A tyrosine near the C-terminus of amphibian 5-hydroxyisourate hydrolase was the landmark of this site, ringed by side chains from the strand and helix of a 66-residue minibinder. All structures and effects described here were predictions from a structural model, plausible but never verified by experiment.

Target sequence: MSIGHQQLIQQHLQGTTESNQGMSEGSVNQLTTHVLNIAEGIPAKGLTMTLLRHDSTQGKWVQMSRSVTNEDGRCPGLLRGEALCAGTYQLRFDTGDYWKQMHKETFYPYVEIVFTITDLKQKYHVPLLLSPFSYTTYRGS

Starting binder: QNPLKYRADVDVYDKKKGKPMEIIVDIVAVYEEDVGVLLRAAVAEIRAEYGDEDSDLEFEVELHQQ

The predicted pose of the binder on its target:
Amino acid sequence: MSIGHQQLIQQHLQGTTESNQGMSEGSVNQLTTHVLNIAEGIPAKGLTMTLLRHDSTQGKWVQMSRSVTNEDGRCPGLLRGEALCAGTYQLRFDTGDYWKQMHKETFYPYVEIVFTITDLKQKYHVPLLLSPFSYTTYRGS
Amino acid sequence: QNPLKYRADVDVYDKKKGKPMEIIVDIVAVYEEDVGVLLRAAVAEIRAEYGDEDSDLEFEVELHQQ
Repeated sequence: MSIGHQQLIQQHLQGTTESNQGMSEGSVNQLTTHVLNIAEGIPAKGLTMTLLRHDSTQGKWVQMSRSVTNEDGRCPGLLRGEALCAGTYQLRFDTGDYWKQMHKETFYPYVEIVFTITDLKQKYHVPLLLSPFSYTTYRGS
Repeated sequence: QNPLKYRADVDVYDKKKGKPMEIIVDIVAVYEEDVGVLLRAAVAEIRAEYGDEDSDLEFEVELHQQ
């Protein structure tokens, strides 16, 4: 079992990335995730995730984007260049399909992390540390 | 089997910068023996995310079963 150090996005709202001058009110990477397969000590490559935002006027979740993690277990541009708005969001991770590709059974056919954003001057990092029978998240910024 | 749920209150203190920070870690595990592994993995990721070359981070962790 290996627990490795990983470089993550700086916690300061200073970023090396440009402000998204075209279409958003914040940086392109204002909402990020990172998925790690801690059972094998590797990034979780090829894991499908869906970002949804709660529409309080209709009481429904509205899909904002759908992405697949890259070789580093990340999804650059999760907001698709859209501005981050205050609201309640959900990240849905298709963990069952991921473990099936790894030829492992899991207790979790998917994992959903629900969080609320109110301060639009912050960056939000919502990682998933994942094994077949457990998971962990924390709020990083 | 019902998964176990833990909350870890992680206080991060940068001895060089002096400003404390608290991070809440949510752990969901079918097996008790996985909780410590997950917590250590989370702390390692927090160190990598919130530290830089000018940081000297100390961690205090309080683990609570939900």

That tyrosine was target Y138. The binder's second strand and the following loop ran alongside the target, with D26, V28 and V30 making backbone hydrogen bonds to target T137, Y135 and F133. The binder's helix lay across target I38, L36 and L129. Each mutant was compared with the parent sequence, meaning the best design up to that point.

The I23V mutant scored level with the parent sequence. On the second strand, valine rested against target Y138 as isoleucine had. The binder shifted, adding hydrogen bonds from its E22 to target S141 and a salt bridge from its D26 to target R139, but these brought no net benefit, and the replacement was not kept.

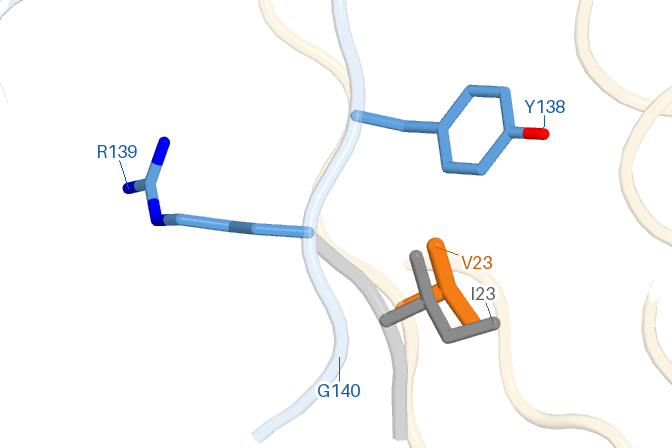
I23V beside target Y138, R139 and G140, with the old side chain in gray, the new one in orange and target residues in blue. In every panel, a dashed line is a polar contact in that particular model; the text goes by what most predictions agree on, which may be fewer bonds.

D26H left predicted affinity about where it was. This strand position bonded to target T137 through its backbone, which histidine could do as well as aspartate. The ring also leaned on T137, and in the adjusted pose binder E49 and Y50 bonded to target S141, all without evident gain.

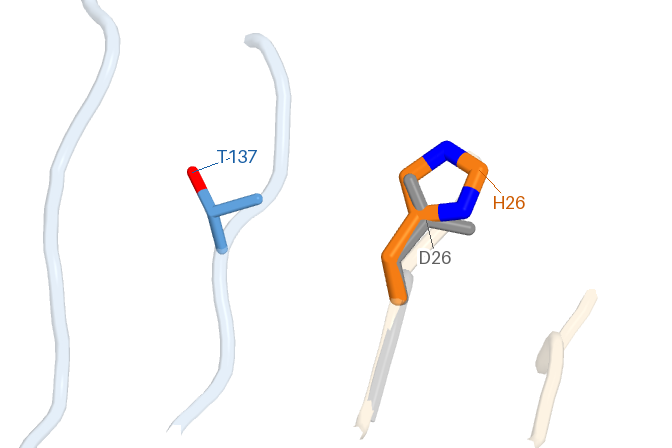
D26H next to target T137.

With I27R, predicted affinity decreased sharply. Isoleucine had packed from the middle of the strand against target T136. The mutant could not be placed reliably, so its contacts were unknown, but a long, charged side chain probably fitted badly where a compact hydrophobic one had been.

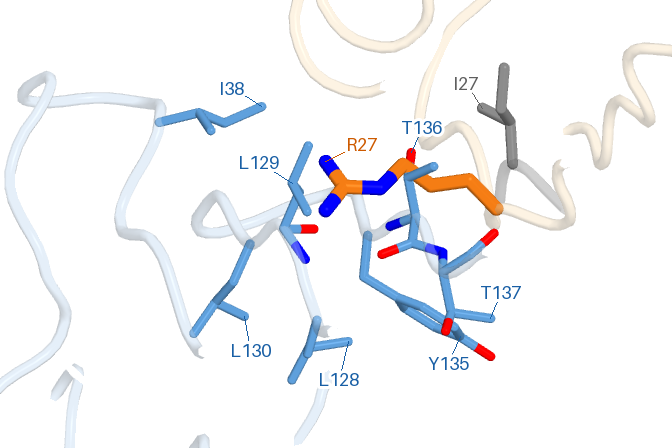
I27R laid onto the parent pose, among target I38, L128 to L130 and Y135 to T137.

Y31F was predicted to be harmless, though no improvement. In the loop after the strand, either ring lay against target F133, suggesting that the tyrosine hydroxyl contributed little. The parent sequence stayed as it was.

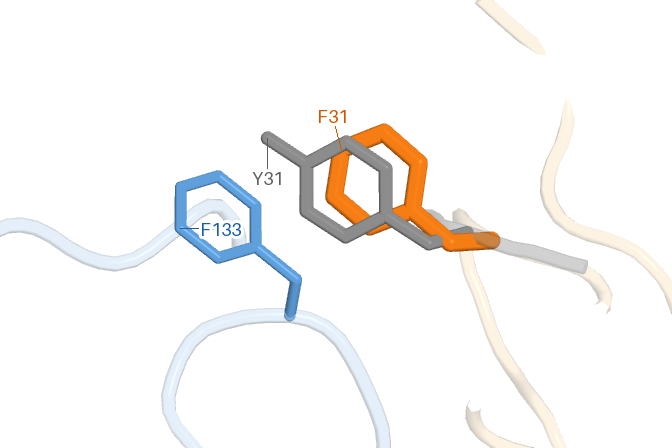
Y31F with target F133.

The mutant combining V28H, V30T and L38Y scored below the parent sequence. H28 and T30 kept their backbone pairing and added hydrogen bonds, but lost packing on target Y108 and F107, respectively. On the helix, Y38 bonded to target S131 while giving up leucine's contacts with Y135 and T136. The binder moved, and its E45 bonded to target H34 and Y138. The new polar contacts apparently did not repay the lost packing, though no single replacement could be blamed.

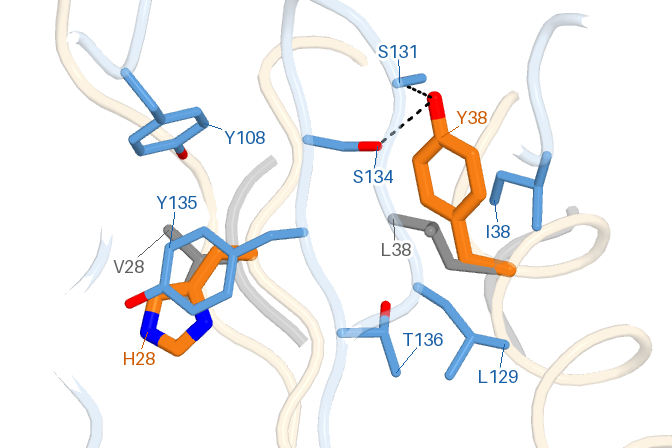
L38Y and V28H with target I38, Y108, S131 and S134 to T136.

Together, I24T, V30A and A48R were predicted to be harmful. In a shifted pose, strand residue 24 went from grazing the target to a backbone bond with R139, while helix residue 48 still had no stable partner. A30 lost valine's contact with target F107, and binder L38 left target Y135. Thinner packing on these aromatic rings was a possible cause.

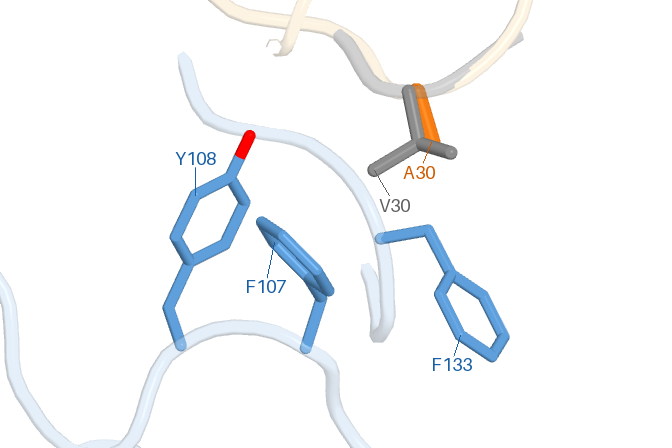
V30A near target F107, Y108 and F133.

A mutant carrying I27N, R40L and I46F scored far below the parent sequence. Previously I27 had touched target T136 and helix residue I46 had touched target Y138, while R40 made no lasting contact. No trustworthy pose emerged to separate the effects, although asparagine is both more polar than isoleucine and less suited to a strand.

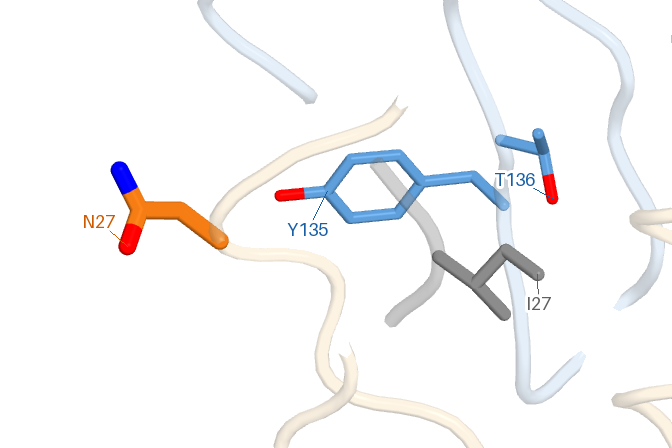
I27N superimposed on the parent pose, beside target Y135 and T136.

When I27Y, R40M and E49Q were combined, predicted affinity decreased greatly. The replacements altered the residue lying on target T136 and the helix glutamate that met target H125 and Y138, along with the uninvolved R40. The binder's placement was again uncertain. Crowding by a tyrosine at position 27 was plausible, but was not tested alone.

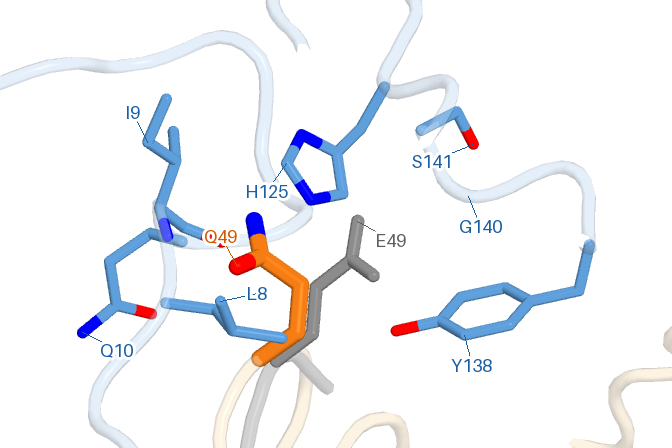
E49Q overlaid on the parent pose, with target H125, Y138, G140 and S141.

V30Q on its own was predicted to be harmful. Glutamine preserved the loop's backbone bond to target F133 and still touched F107 and F133. However, binder L38 lost target Y135 and T136, and a new backbone bond from binder E22 to target S141 did not compensate. Valine's short, branched shape may have helped seat the neighbouring interface.

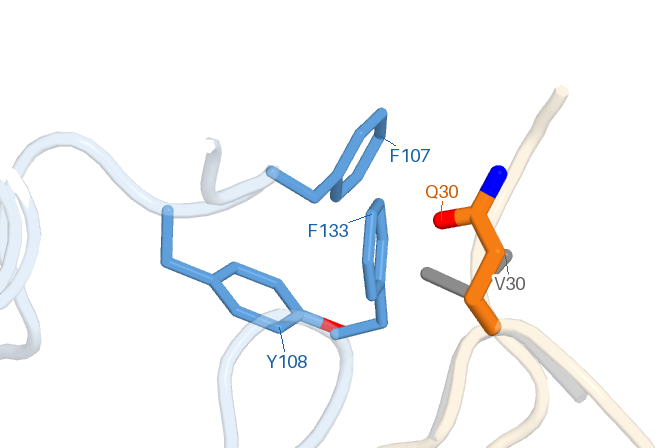
V30Q among target F107, Y108 and F133.

Predicted affinity decreased with E49I. Near the end of the helix, glutamate had lain against target H125 and hydrogen-bonded to Y138, whereas isoleucine only brushed them. As the binder moved, its E45 gained a bond to target H34 but lost contact with L129. The position seemed to need reach and a polar tip, and isoleucine offered neither.

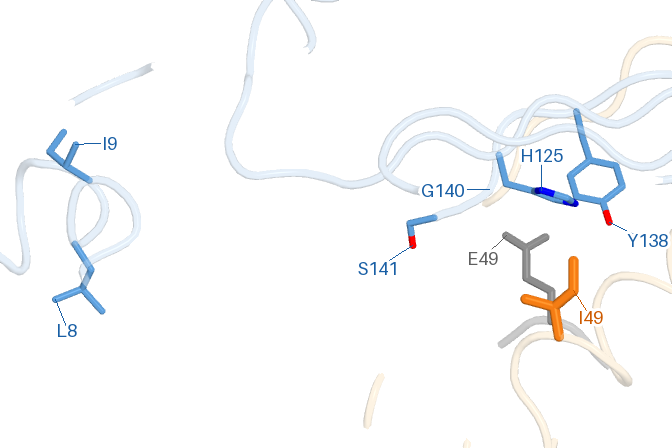
E49I with target H125, Y138, G140 and S141.

The combination of I27W, A44V and A48S was predicted to be very harmful. Neither helix alanine had engaged the target consistently, while I27 had rested on target T136. There was no dependable pose to inspect. Every mutant altering I27 had now fared this way, which suggested little tolerance there, although only arginine had been tried in isolation.

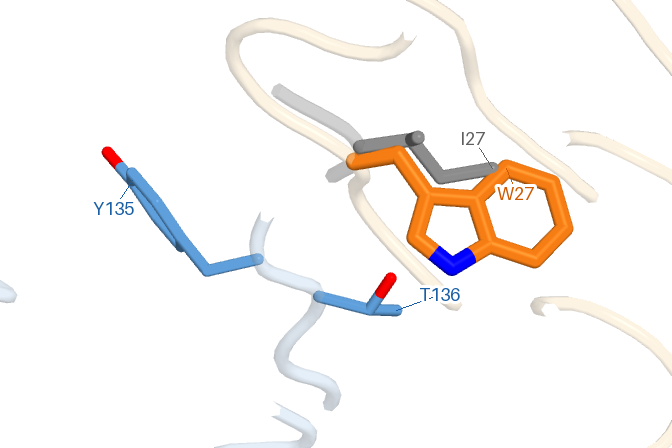
I27W placed on the parent pose, next to target Y135 and T136.

Tried alone, V30A scored below the parent sequence. Alanine kept the backbone bond and this time touched both target F107 and F133, but the pose moved, with binder L38 losing target Y135 and binder E45 bonding to target H34. Since both a smaller and a longer side chain had done worse, the exact fit of valine probably mattered more than merely reaching the rings.

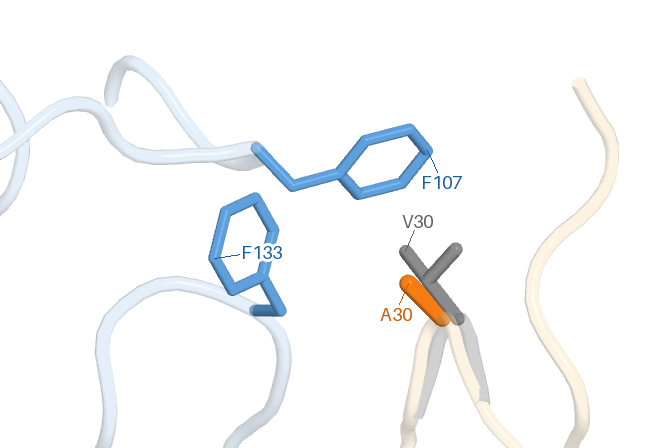
V30A with target F107 and F133, the old binder laid onto the new pose.

K17R made no appreciable difference to predicted affinity. Neither lysine nor arginine held on to the target from this loop, and the charge was conserved. The backbone bond between binder E22 and target S141 reappeared, again without benefit.

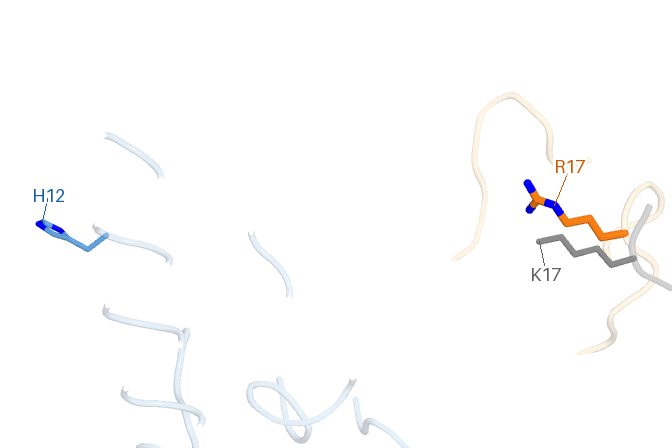
K17R and target H12.

The V37I mutant scored about the same as the parent sequence. This helix position had no persistent target contact with either side chain. Nearby, binder A41 slipped off target I38 at no apparent cost.

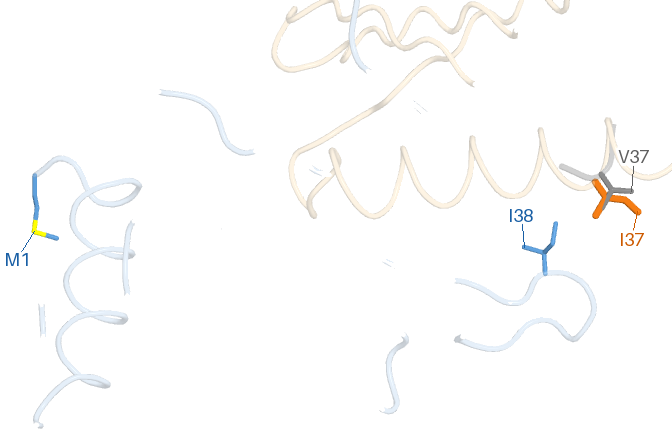
V37I with target M1 and I38.

As a group, K17R, V37A and I46Q were predicted to be harmless. R17 stayed out of the interface, and A37 just grazed target I38. Q46 retained isoleucine's packing on target Y138 and bonded to it through the binder backbone, while binder E45 gained bonds to target H34, H125 and Y138. Surface hydrogen bonds compete with water, which may explain why they added nothing. The group was not carried forward.

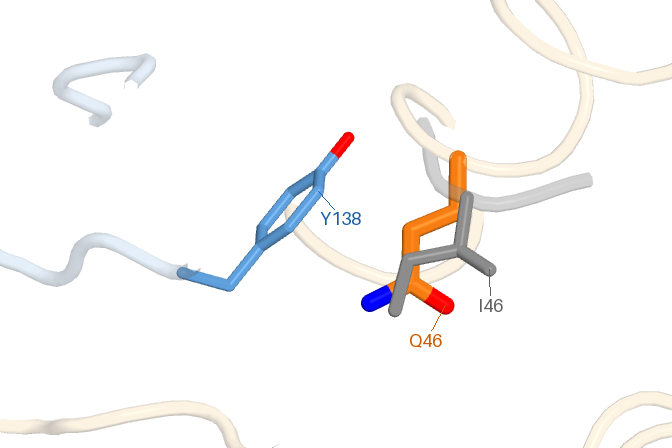
I46Q beside target Y138.

With I24T alone, predicted affinity held steady despite a shift in pose. Like isoleucine, threonine only skimmed target T137, Y138 and R139 from the strand. This fitted the view that V30A, rather than I24T, had hurt the earlier mutant containing both.

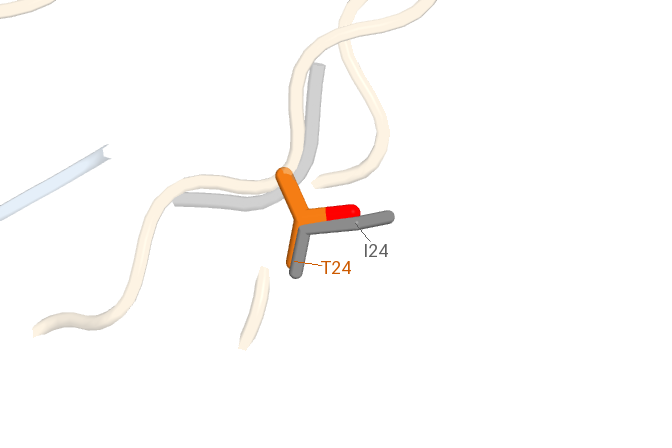
I24T, with no target residue near enough to be drawn.

M21T scored above the parent sequence. Neither residue, early in the second strand, made a stable target contact, and the only change at the interface was that binder L38 lost target I38. The contacts did not explain the gain, though threonine's preference for strands might have contributed. M21T was carried forward into the new parent sequence.

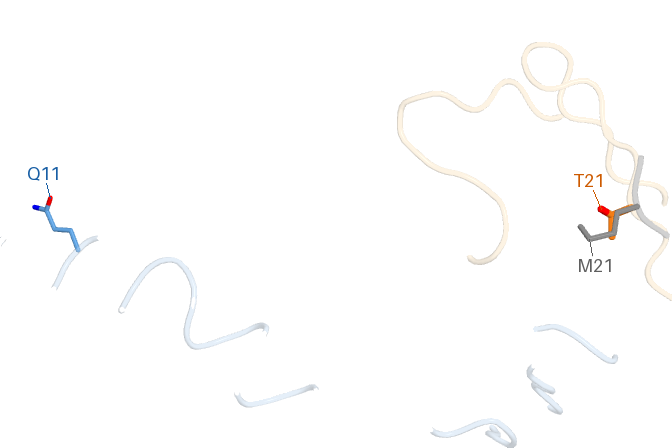
M21T and target Q11.

On that background, I23V, Y31F and L38Q together increased predicted affinity greatly. V23 still lay on target Y138, and F31 on target F133. From the helix, Q38 kept leucine's packing on target S134, Y135 and T136 and regained target I38. It also hydrogen-bonded to the target backbone at L129 and S134 and to the hydroxyls of S134 and T136.

Glutamine's amide can both donate and accept hydrogen bonds, so it plausibly satisfied polar groups that leucine could only cover. I23V and Y31F had each been neutral in the starting design, which was consistent with that reading, but L38Q was never isolated, and the gain belonged to the set. All three replacements joined the parent sequence.

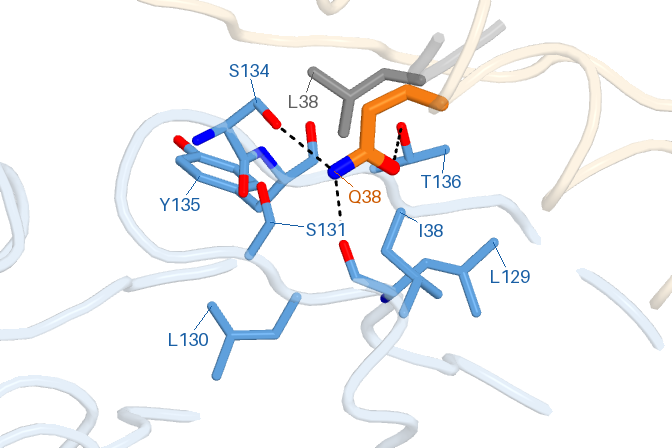
L38Q among target I38, L129 to S131 and S134 to T136.

Adding I24L, A29L and R47E gave a mutant that scored far below the parent sequence. Residue 24 remained peripheral, and helix residue 47 had no steady partner. On the strand, L29 pressed on target S134, which alanine had scarcely reached. The binder shifted: its Q38 lost the bond to target L129 and packing on Y135, and its P3 left target F107. New contacts from binder E33 to target F133 and binder E45 to target H34 did not make up for this. Leucine may have crowded Q38, although the replacements were not separated, and none was kept.

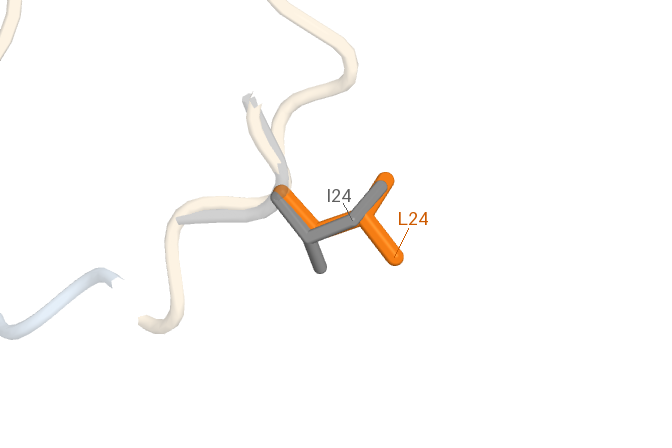
I24L, with no target residue within drawing distance.

The best design overall carried M21T, I23V, Y31F and L38Q. It scored far above the starting binder, and its interface was modelled with confidence.

Final binder: QNPLKYRADVDVYDKKKGKPTEVIVDIVAVFEEDVGVQLRAAVAEIRAEYGDEDSDLEFEVELHQQ

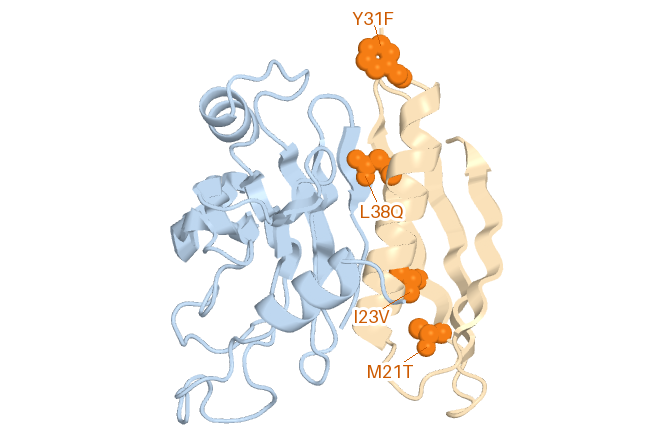
The whole final complex, with the target in pale blue, the binder in pale orange and side chains that differ from the start as orange spheres.

The predictions favored a binder that paired its backbone with target T137, Y135 and F133 through positions 26, 28 and 30, and backed that pairing with compact, branched hydrophobic side chains. Isoleucine at 27, against target T136, and valine at 30, against target F107 and F133, had the clearest support. Either aromatic ring tried at 31 served, as did valine or isoleucine at 23. On the helix, the favored design placed glutamine at 38 among the polar groups of target L129, S134 and T136, and kept glutamate at 49 for target H125 and Y138. Threonine was preferred at 21, outside the interface.

The predictions argued against arginine at 27, alanine or glutamine at 30, and isoleucine at 49. Less certainly, because the evidence came from combined replacements, they also disfavored asparagine or large rings at 27, histidine at 28, leucine at 29 and tyrosine at 38. Extra hydrogen bonds around the rim brought no clear benefit, whereas those in the favored design came with the central packing intact.